# Designing a minibinder against a bacterial N-acetyltransferase

The target was a bacterial N-acetyltransferase, possibly a single domain of the protein.

Target sequence: MPYPIHHQEEDSKGAFYVEKLGQRIAEMTYSRTNASMIIIDHTDVDESLRGEGVGRQLLDALVAWARSSGTKVLPLCPFAKAQFGKDASIRDVLV

Starting design, an 83-residue minibinder: SAEEERYRMILNGGWIQLKRLLAKPPEERRRDFLISLYEELAEIREETERAGILRSLLASEEEYEAFERAFKELRRLYERARQ

In silico complex, binder last:
Amino acid sequence: MPYPIHHQEEDSKGAFYVEKLGQRIAEMTYSRTNASMIIIDHTDVDESLRGEGVGRQLLDALVAWARSSGTKVLPLCPFAKAQFGKDASIRDVLV
Amino acid sequence: SAEEERYRMILNGGWIQLKRLLAKPPEERRRDFLISLYEELAEIREETERAGILRSLLASEEEYEAFERAFKELRRLYERARQ
Repeated sequence: MPYPIHHQEEDSKGAFYVEKLGQRIAEMTYSRTNASMIIIDHTDVDESLRGEGVGRQLLDALVAWARSSGTKVLPLCPFAKAQFGKDASIRDVLV
Repeated sequence: SAEEERYRMILNGGWIQLKRLLAKPPEERRRDFLISLYEELAEIREETERAGILRSLLASEEEYEAFERAFKELRRLYERARQ
């Protein structure tokens, strides 16, 4: 992927995101409910990136991070929920 | 048990999100999120009520009553969002 994925969390809210010229052009946001659990609440990918798989790339970065940090995930955003529904290989991080 | 702890995490996580949703002005409430939240909370609420543990998974009787009132409002919003 031509753009690095960044990760930020502050005050129990976090995001995985991609920037171009200082603007977030794609992001997957979450809310932390406790030290070991988050809820994915939104995925937003700029229309210009549609069809390039950026939403799934954000999810993959989130899943890798959840595995390494011992975090469980409840996906409420429709995109993330659909990805977990069709791909058993990432369900290990589900609550 | 592991099953009960999973129920507790989902129910309380969903309860936090429900409180946040209802605290937002109606125009800031995303329709797709509202629908997803309702579907998740309705399922866990039914499962935990059938198991007889719904009340015990919330912090107090007061929290249970607040949850039930908020869930009824969520259901009303869900039904309107589907129209």

All structures and outcomes described here were computed, and none was measured in an experiment.

Design 1. Phe33Arg + Ser36Gly, applied to the starting design, was expected to give a much weaker binder. In the binder's second helix, Phe33 had rested against the target's Asp41 and Leu76, while Ser36 had hydrogen-bonded to the backbone of Leu76. The variant could not be placed reliably on the target. Trading an aromatic ring for a charge and removing a hydroxyl could each have loosened the hold on Leu76, but their effects were not separable.

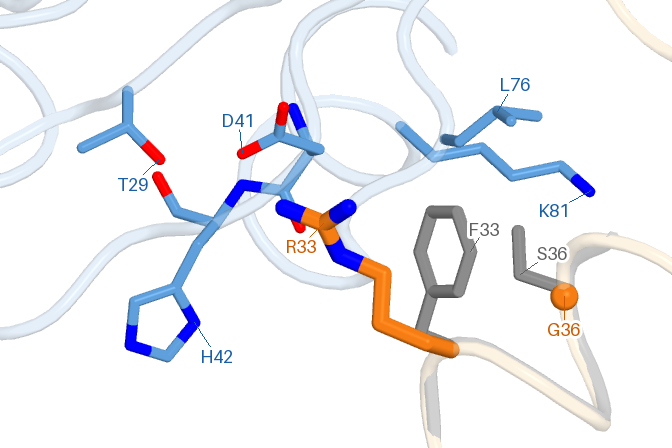
Phe33Arg + Ser36Gly laid onto the earlier design's pose near target Asp41, His42 and Leu76, with old side chains in gray, new ones in orange and target residues in blue. Here and below, any dashes link polar atoms that lie close in one sampled model; only those that persist from model to model count as bonds in the text.

Design 2. Leu37Met was predicted to impair binding. This second-helix position only grazed the target's Leu76 with either side chain. Elsewhere, the binder's Arg20 was no longer close to the like charge of target Lys13, which should if anything have helped. The contacts did not explain the result, and the starting design remained the running best.

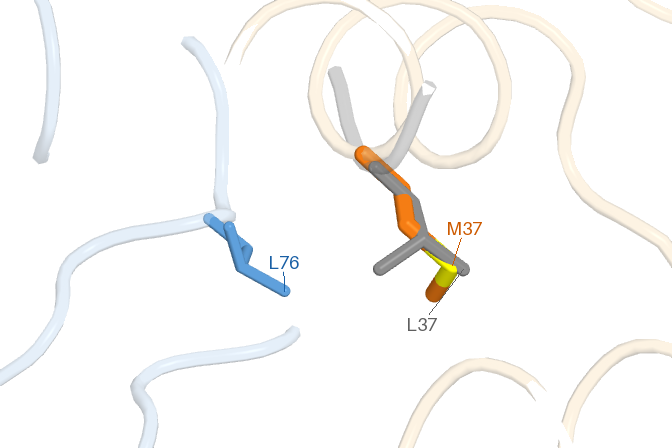
Leu37Met beside target Leu76.

Design 3. With Gly14Lys + Arg20Ser, a much weaker binder was expected. Both positions lay in the first helix, where Gly14 had just brushed the target's Ile39 and Arg20 had hydrogen-bonded to its Ser31, close to Lys13. No dependable binding arrangement emerged for the variant. Lysine may have brought a charge onto a nonpolar surface, and serine may have been too short to replace the arginine, though neither edit was tested alone.

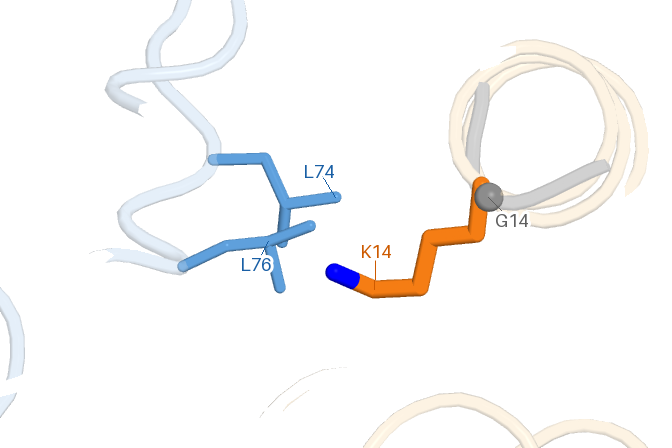
Gly14Lys laid onto the earlier design's pose, with target Leu74 and Leu76.

Design 4. Gln17Asn + Arg30Tyr was predicted to impair binding severely. Gln17, in the first helix, had lain against the target's Ile39 and Leu76. Arg30, in a binder loop, had packed against target His42 and hydrogen-bonded to both that residue and the backbone of Asp41. The variant's position on the target was uncertain. Asparagine has less reach than glutamine and tyrosine lacks arginine's array of hydrogen-bond donors, so either site could have suffered.

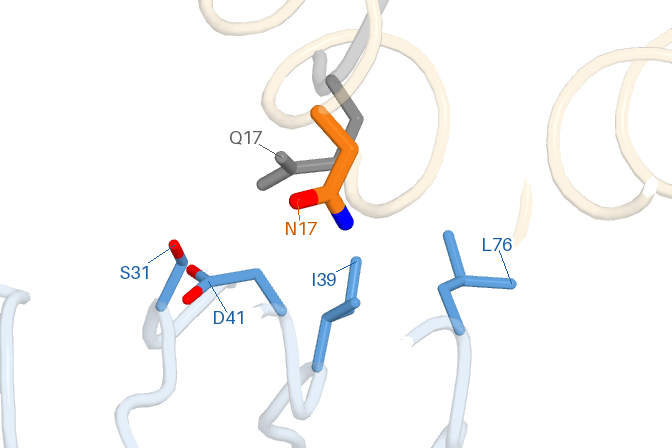
Gln17Asn with target Ser31, Ile39, Asp41 and Leu76.

Design 5. Gly14Leu was predicted to improve binding greatly. Where glycine had made only glancing contact with the target's Ile39, leucine packed against its Leu74. The binder's Ser36 also settled against target Leu76, while its Asp32 lost contact with target Pro78. Leucine probably filled vacant space over a hydrophobic patch, and it also favors a helix more than glycine does. This design became the running best, and Leu14 was carried forward.

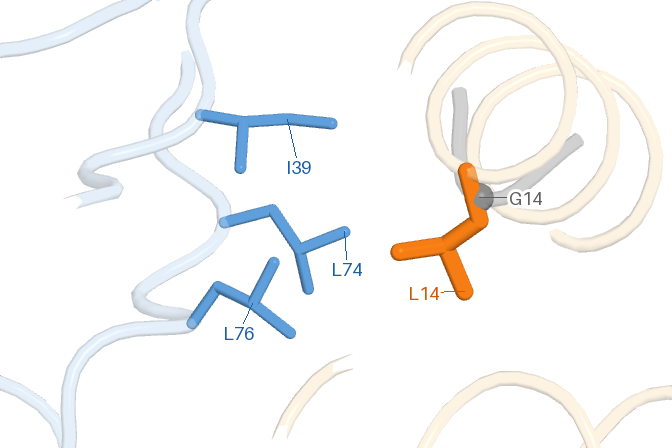
Gly14Leu with target Ile39, Leu74 and Leu76.

Design 6. Met9Leu + Gly13Ala was expected to be a weaker binder than the new running best. In the first helix, Met9 had packed against the target's Met37 and Val95, whereas leucine only skimmed Met37. Gly13 had lightly touched target Thr33 and Ile39, and alanine now pressed on Met37. The binder's Ser36 lost its packing against Leu76. Reduced reach at position 9 or crowding at position 13 could have been responsible, and the pair was not kept.

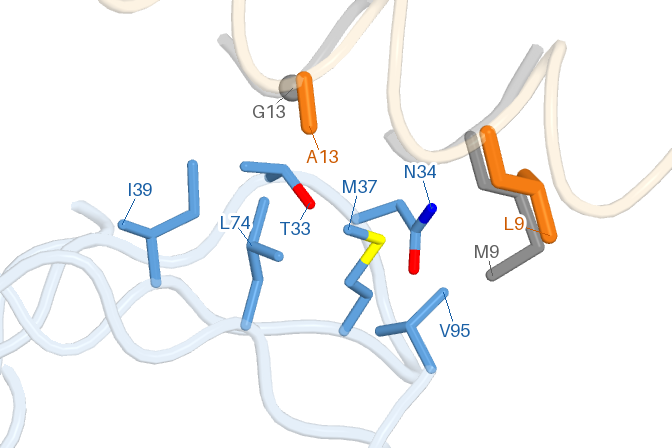
Met9Leu + Gly13Ala with target Thr33, Met37, Ile39 and Val95.

Design 7. The single edit Arg30Lys was predicted to impair binding. In the running best, this loop arginine both packed against and hydrogen-bonded to the target's His42. Lysine retained the packing but made no hydrogen bond in this model. Since both side chains are positive, the result suggested that charge alone was insufficient and that arginine's flat guanidinium group suited the histidine better.

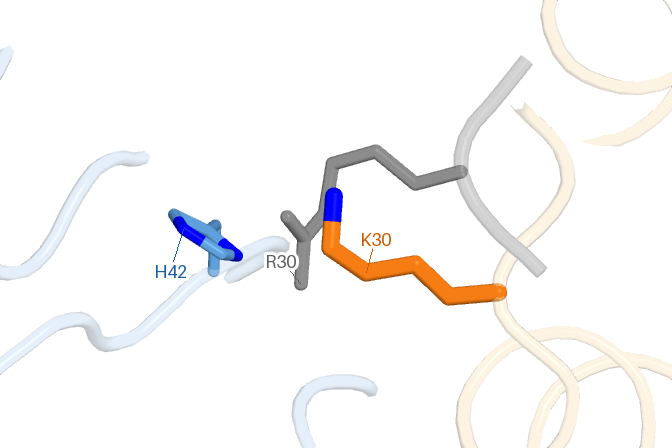
Arg30Lys beside target His42.

Design 8. A much weaker binder was expected from Gly13Leu. In place of glycine's faint contacts with the target's Thr33 and Ile39, leucine packed against Thr33, Met37 and Val95. Farther along the interface, the binder's Ser36 stopped packing against Leu76, as it had in the alanine variant of design 6. A side chain here may have propped the first helix away from the target, so that local contacts came at the expense of the overall fit. Gly13 stayed.

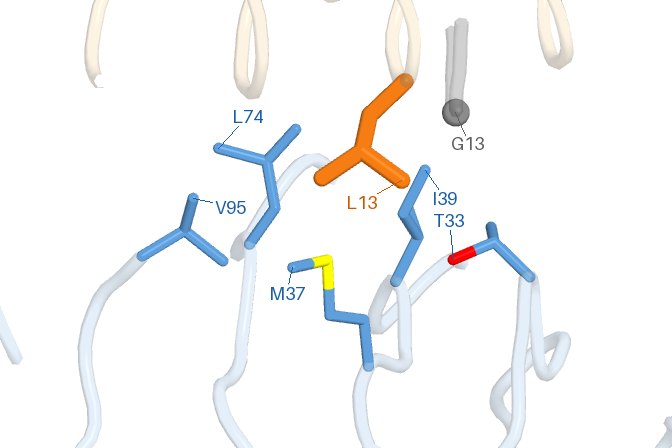
Gly13Leu with target Thr33, Met37, Ile39 and Val95.

Design 9. Ile10Phe was predicted to impair binding sharply. Ile10, in the first helix, had packed against the target's C-terminal Val95. Phenylalanine kept that contact and also reached target Leu74, so no lost contact accounted for the outcome. One possibility was that the rigid ring fitted poorly beside the binder's Leu14, which already occupied the surface of Leu74.

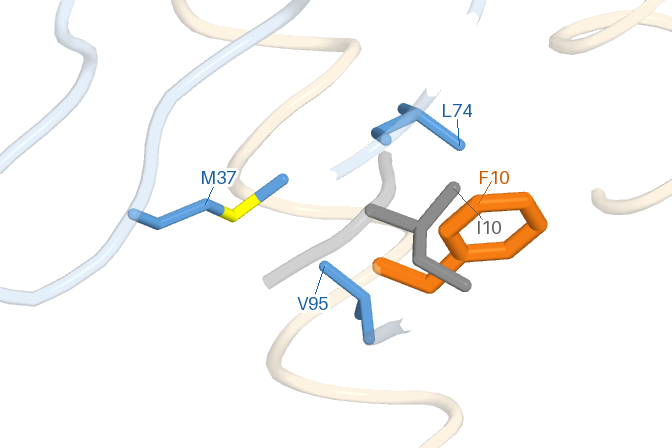
Ile10Phe with target Met37, Leu74 and Val95.

Design 10. Ile10Phe + Phe33Trp was expected to be a far weaker binder. Ile10 had contacted the target's Val95 and Phe33 its Asp41 and Leu76, but with both side chains enlarged, the binder had no trustworthy placement. Ile10Phe had already produced a large predicted loss alone, so this design said little about whether position 33 could accommodate tryptophan.

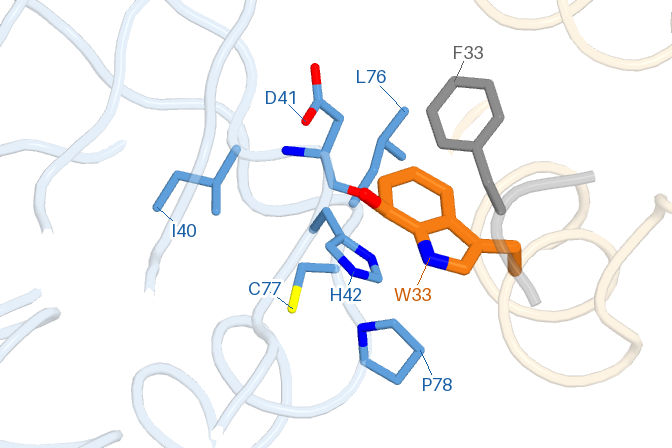
Phe33Trp with target Asp41, His42, Leu76 and Pro78.

Design 11. For Arg6Trp + Arg20Asn, the prediction was severely impaired binding. Arg6, early in the first helix, had packed against the target's Val95 and hydrogen-bonded to its backbone. Arg20's only notable interaction in the running best was its closeness to the like-charged target Lys13. The variant's binding mode was unresolved. Losing the Val95 anchor seemed the more likely cause, although the paired edits could not establish that.

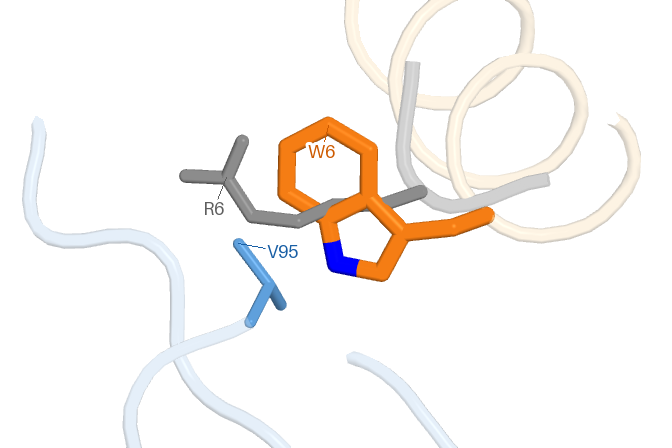
Arg6Trp beside target Val95.

Design 12. Ile16Val was expected to yield a weaker binder. From the first helix, Ile16 had packed against Thr33 on a target strand, while valine made no consistent contact with the target. Valine is also nonpolar and branched but has one carbon fewer, so the simplest inference was that this position needed isoleucine's extra reach.

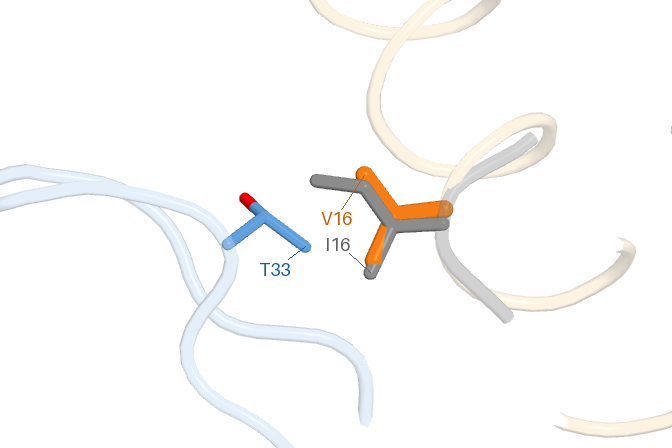
Ile16Val beside target Thr33.

Design 13. Ser36Gly + Leu37Gln was predicted to impair binding. In the running best, both second-helix residues packed against the target's Leu76, and Ser36 also hydrogen-bonded to its backbone. Glycine and glutamine each only brushed that leucine. The binder's Gln17 gained a hydrogen bond to target Ser31, which apparently did not compensate. The result pointed to the value of enclosing Leu76, without showing which edit cost more.

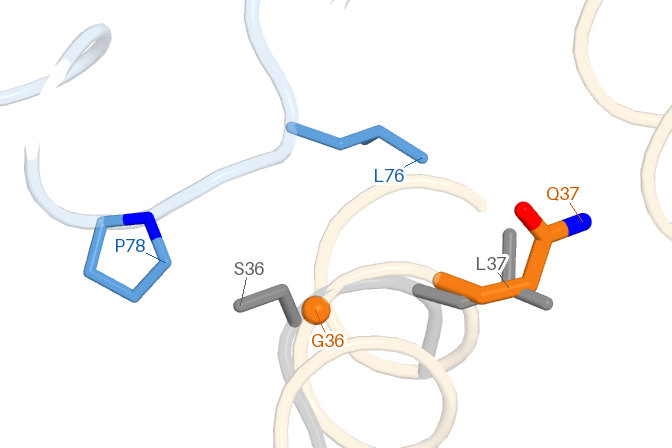
Ser36Gly + Leu37Gln with target Leu76 and Pro78.

Design 14. Arg20Tyr + Arg30Lys was expected to be a weaker binder. Tyrosine removed the like-charge pairing with the target's Lys13 and hardly touched that residue. Lys30 this time kept both the packing and the hydrogen bond to target His42, and the binder's Glu39 gained a salt bridge to target Lys81. These contacts gave no reason for the decline. Arg30Lys had been unfavorable alone, however, and its recovered hydrogen bond here suggested that this bond was not the whole difference between lysine and arginine.

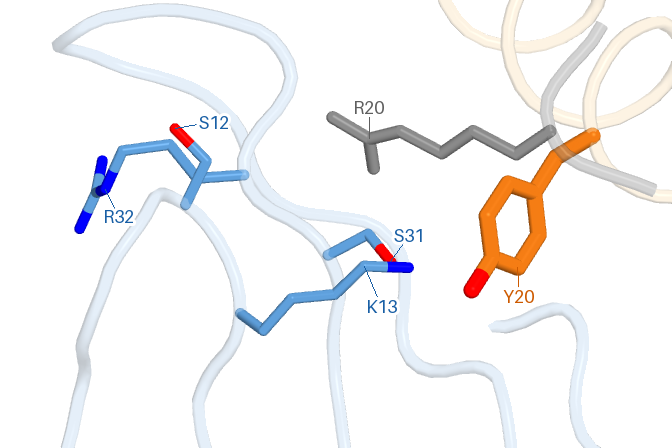
Arg20Tyr with target Ser12, Lys13, Ser31 and Arg32.

Design 15. Ile10Asn + Leu14Tyr was predicted to impair binding heavily. The original side chains, a turn apart in the first helix, had covered the target's Val95 and Leu74, respectively. The variant found no convincing position on the target. A polar amide at position 10 and a bulky, hydroxyl-bearing ring at position 14 were both plausible mismatches for this aliphatic surface.

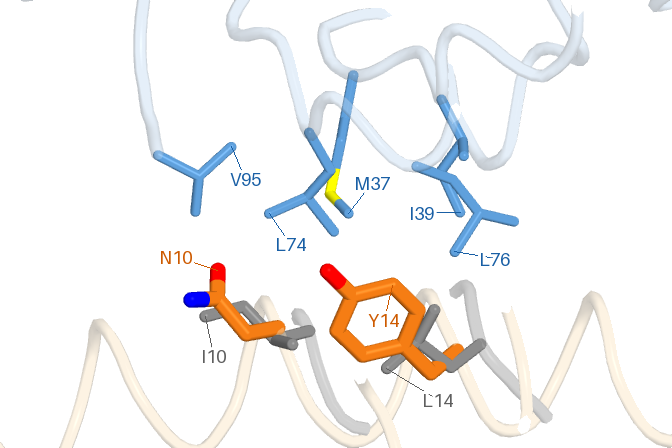
Ile10Asn + Leu14Tyr with target Met37, Leu74, Leu76 and Val95.

Design 16. Gln17Met + Leu77Ala was expected to be a stronger binder. Gln17 had packed against only Ile39 of the target in the running best, whereas methionine spread across Ser31, Thr33 and Ile39. A flexible, nonpolar side chain could plausibly cover these strand residues without the cost of burying an amide. Position 77, in the fourth helix, had no persistent target contact before or after. Met17 was therefore the likelier contributor, though it was not isolated. Both edits were carried forward in the new running best.

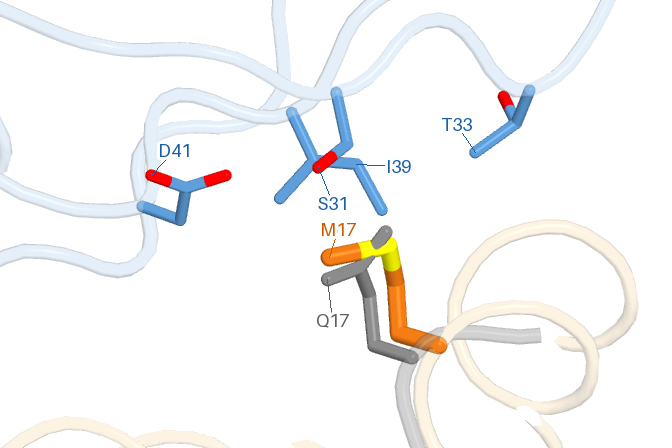
Gln17Met with target Ser31, Thr33, Ile39 and Asp41.

Design 17. Arg30Tyr, now made alone, was predicted to impair binding. In the updated running best, Arg30 packed against the target's His42 without a hydrogen bond, and tyrosine did the same, so the contacts left the difference unexplained. Together with the lysine result, it suggested a preference for arginine's combination of charge and flat shape, perhaps related to the neighboring target Asp41.

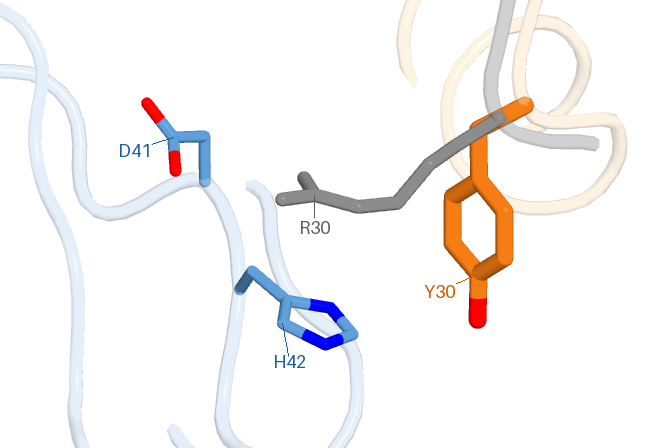
Arg30Tyr with target Asp41 and His42.

Design 18. Arg20Met was predicted to leave binding essentially unchanged. In the running best, Arg20 hydrogen-bonded to the backbone of the target's Arg32, while methionine only grazed target Lys13 and Ser31. Arg20's partners had shifted from model to model, which was consistent with a peripheral residue whose hydrogen bond contributed little overall. The edit was not adopted.

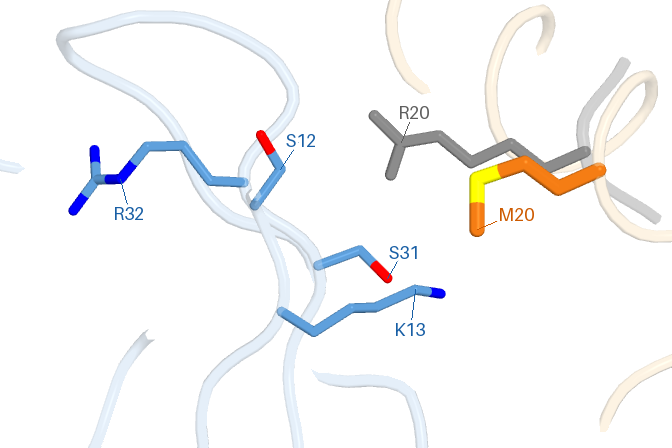
Arg20Met with target Ser12, Lys13, Ser31 and Arg32.

The best design overall was design 16, which differed from the start by Gly14Leu + Gln17Met + Leu77Ala. It was expected to be a much stronger binder than the starting design, and its interface was predicted with confidence.

Final sequence: SAEEERYRMILNGLWIMLKRLLAKPPEERRRDFLISLYEELAEIREETERAGILRSLLASEEEYEAFERAFKELRRAYERARQ

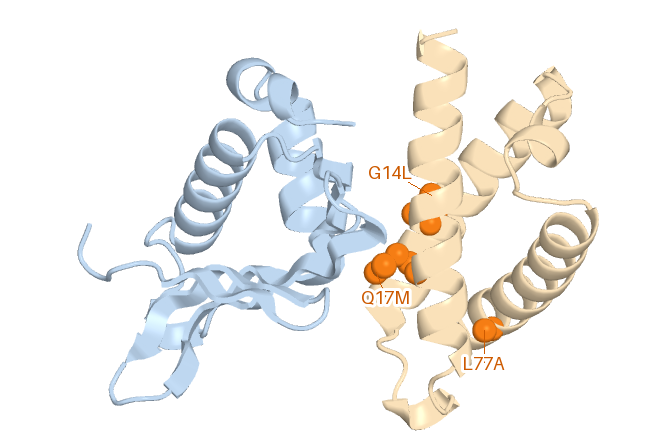
The whole final complex, with the target in pale blue, the binder in pale orange and the side chains that differ from the start as orange spheres.

For this target, the predictions favored closely fitted nonpolar side chains along the binder's first helix. Leu14, against target Leu74 and Leu76, had the clearest support. Met17 lay across target Ser31, Thr33 and Ile39, with Ile16 reaching Thr33, Ile10 covering Val95 and Met9 meeting Met37. Position 13 was best left as glycine, and Arg6 supplied a hydrogen bond to the backbone of Val95.

On the second helix, the favored arrangement surrounded target Leu76 with aromatic Phe33, aliphatic Leu37, a backbone hydrogen bond from Ser36, and Glu40, which also formed a salt bridge with target Lys81. Arginine was preferred to lysine or tyrosine at loop position 30, against target His42, while position 20 accepted either arginine or methionine.

The predictions argued against leucine at position 13, phenylalanine at 10, valine at 16 and methionine at 37. Less directly, because the evidence came from paired edits, they discouraged polar or charged residues at positions 10 and 14 and the removal of the contacts around target Leu76 and Val95. Added bulk was favored where it appeared to fill an empty space, and disfavored where the fit already seemed close, even when it created new contacts.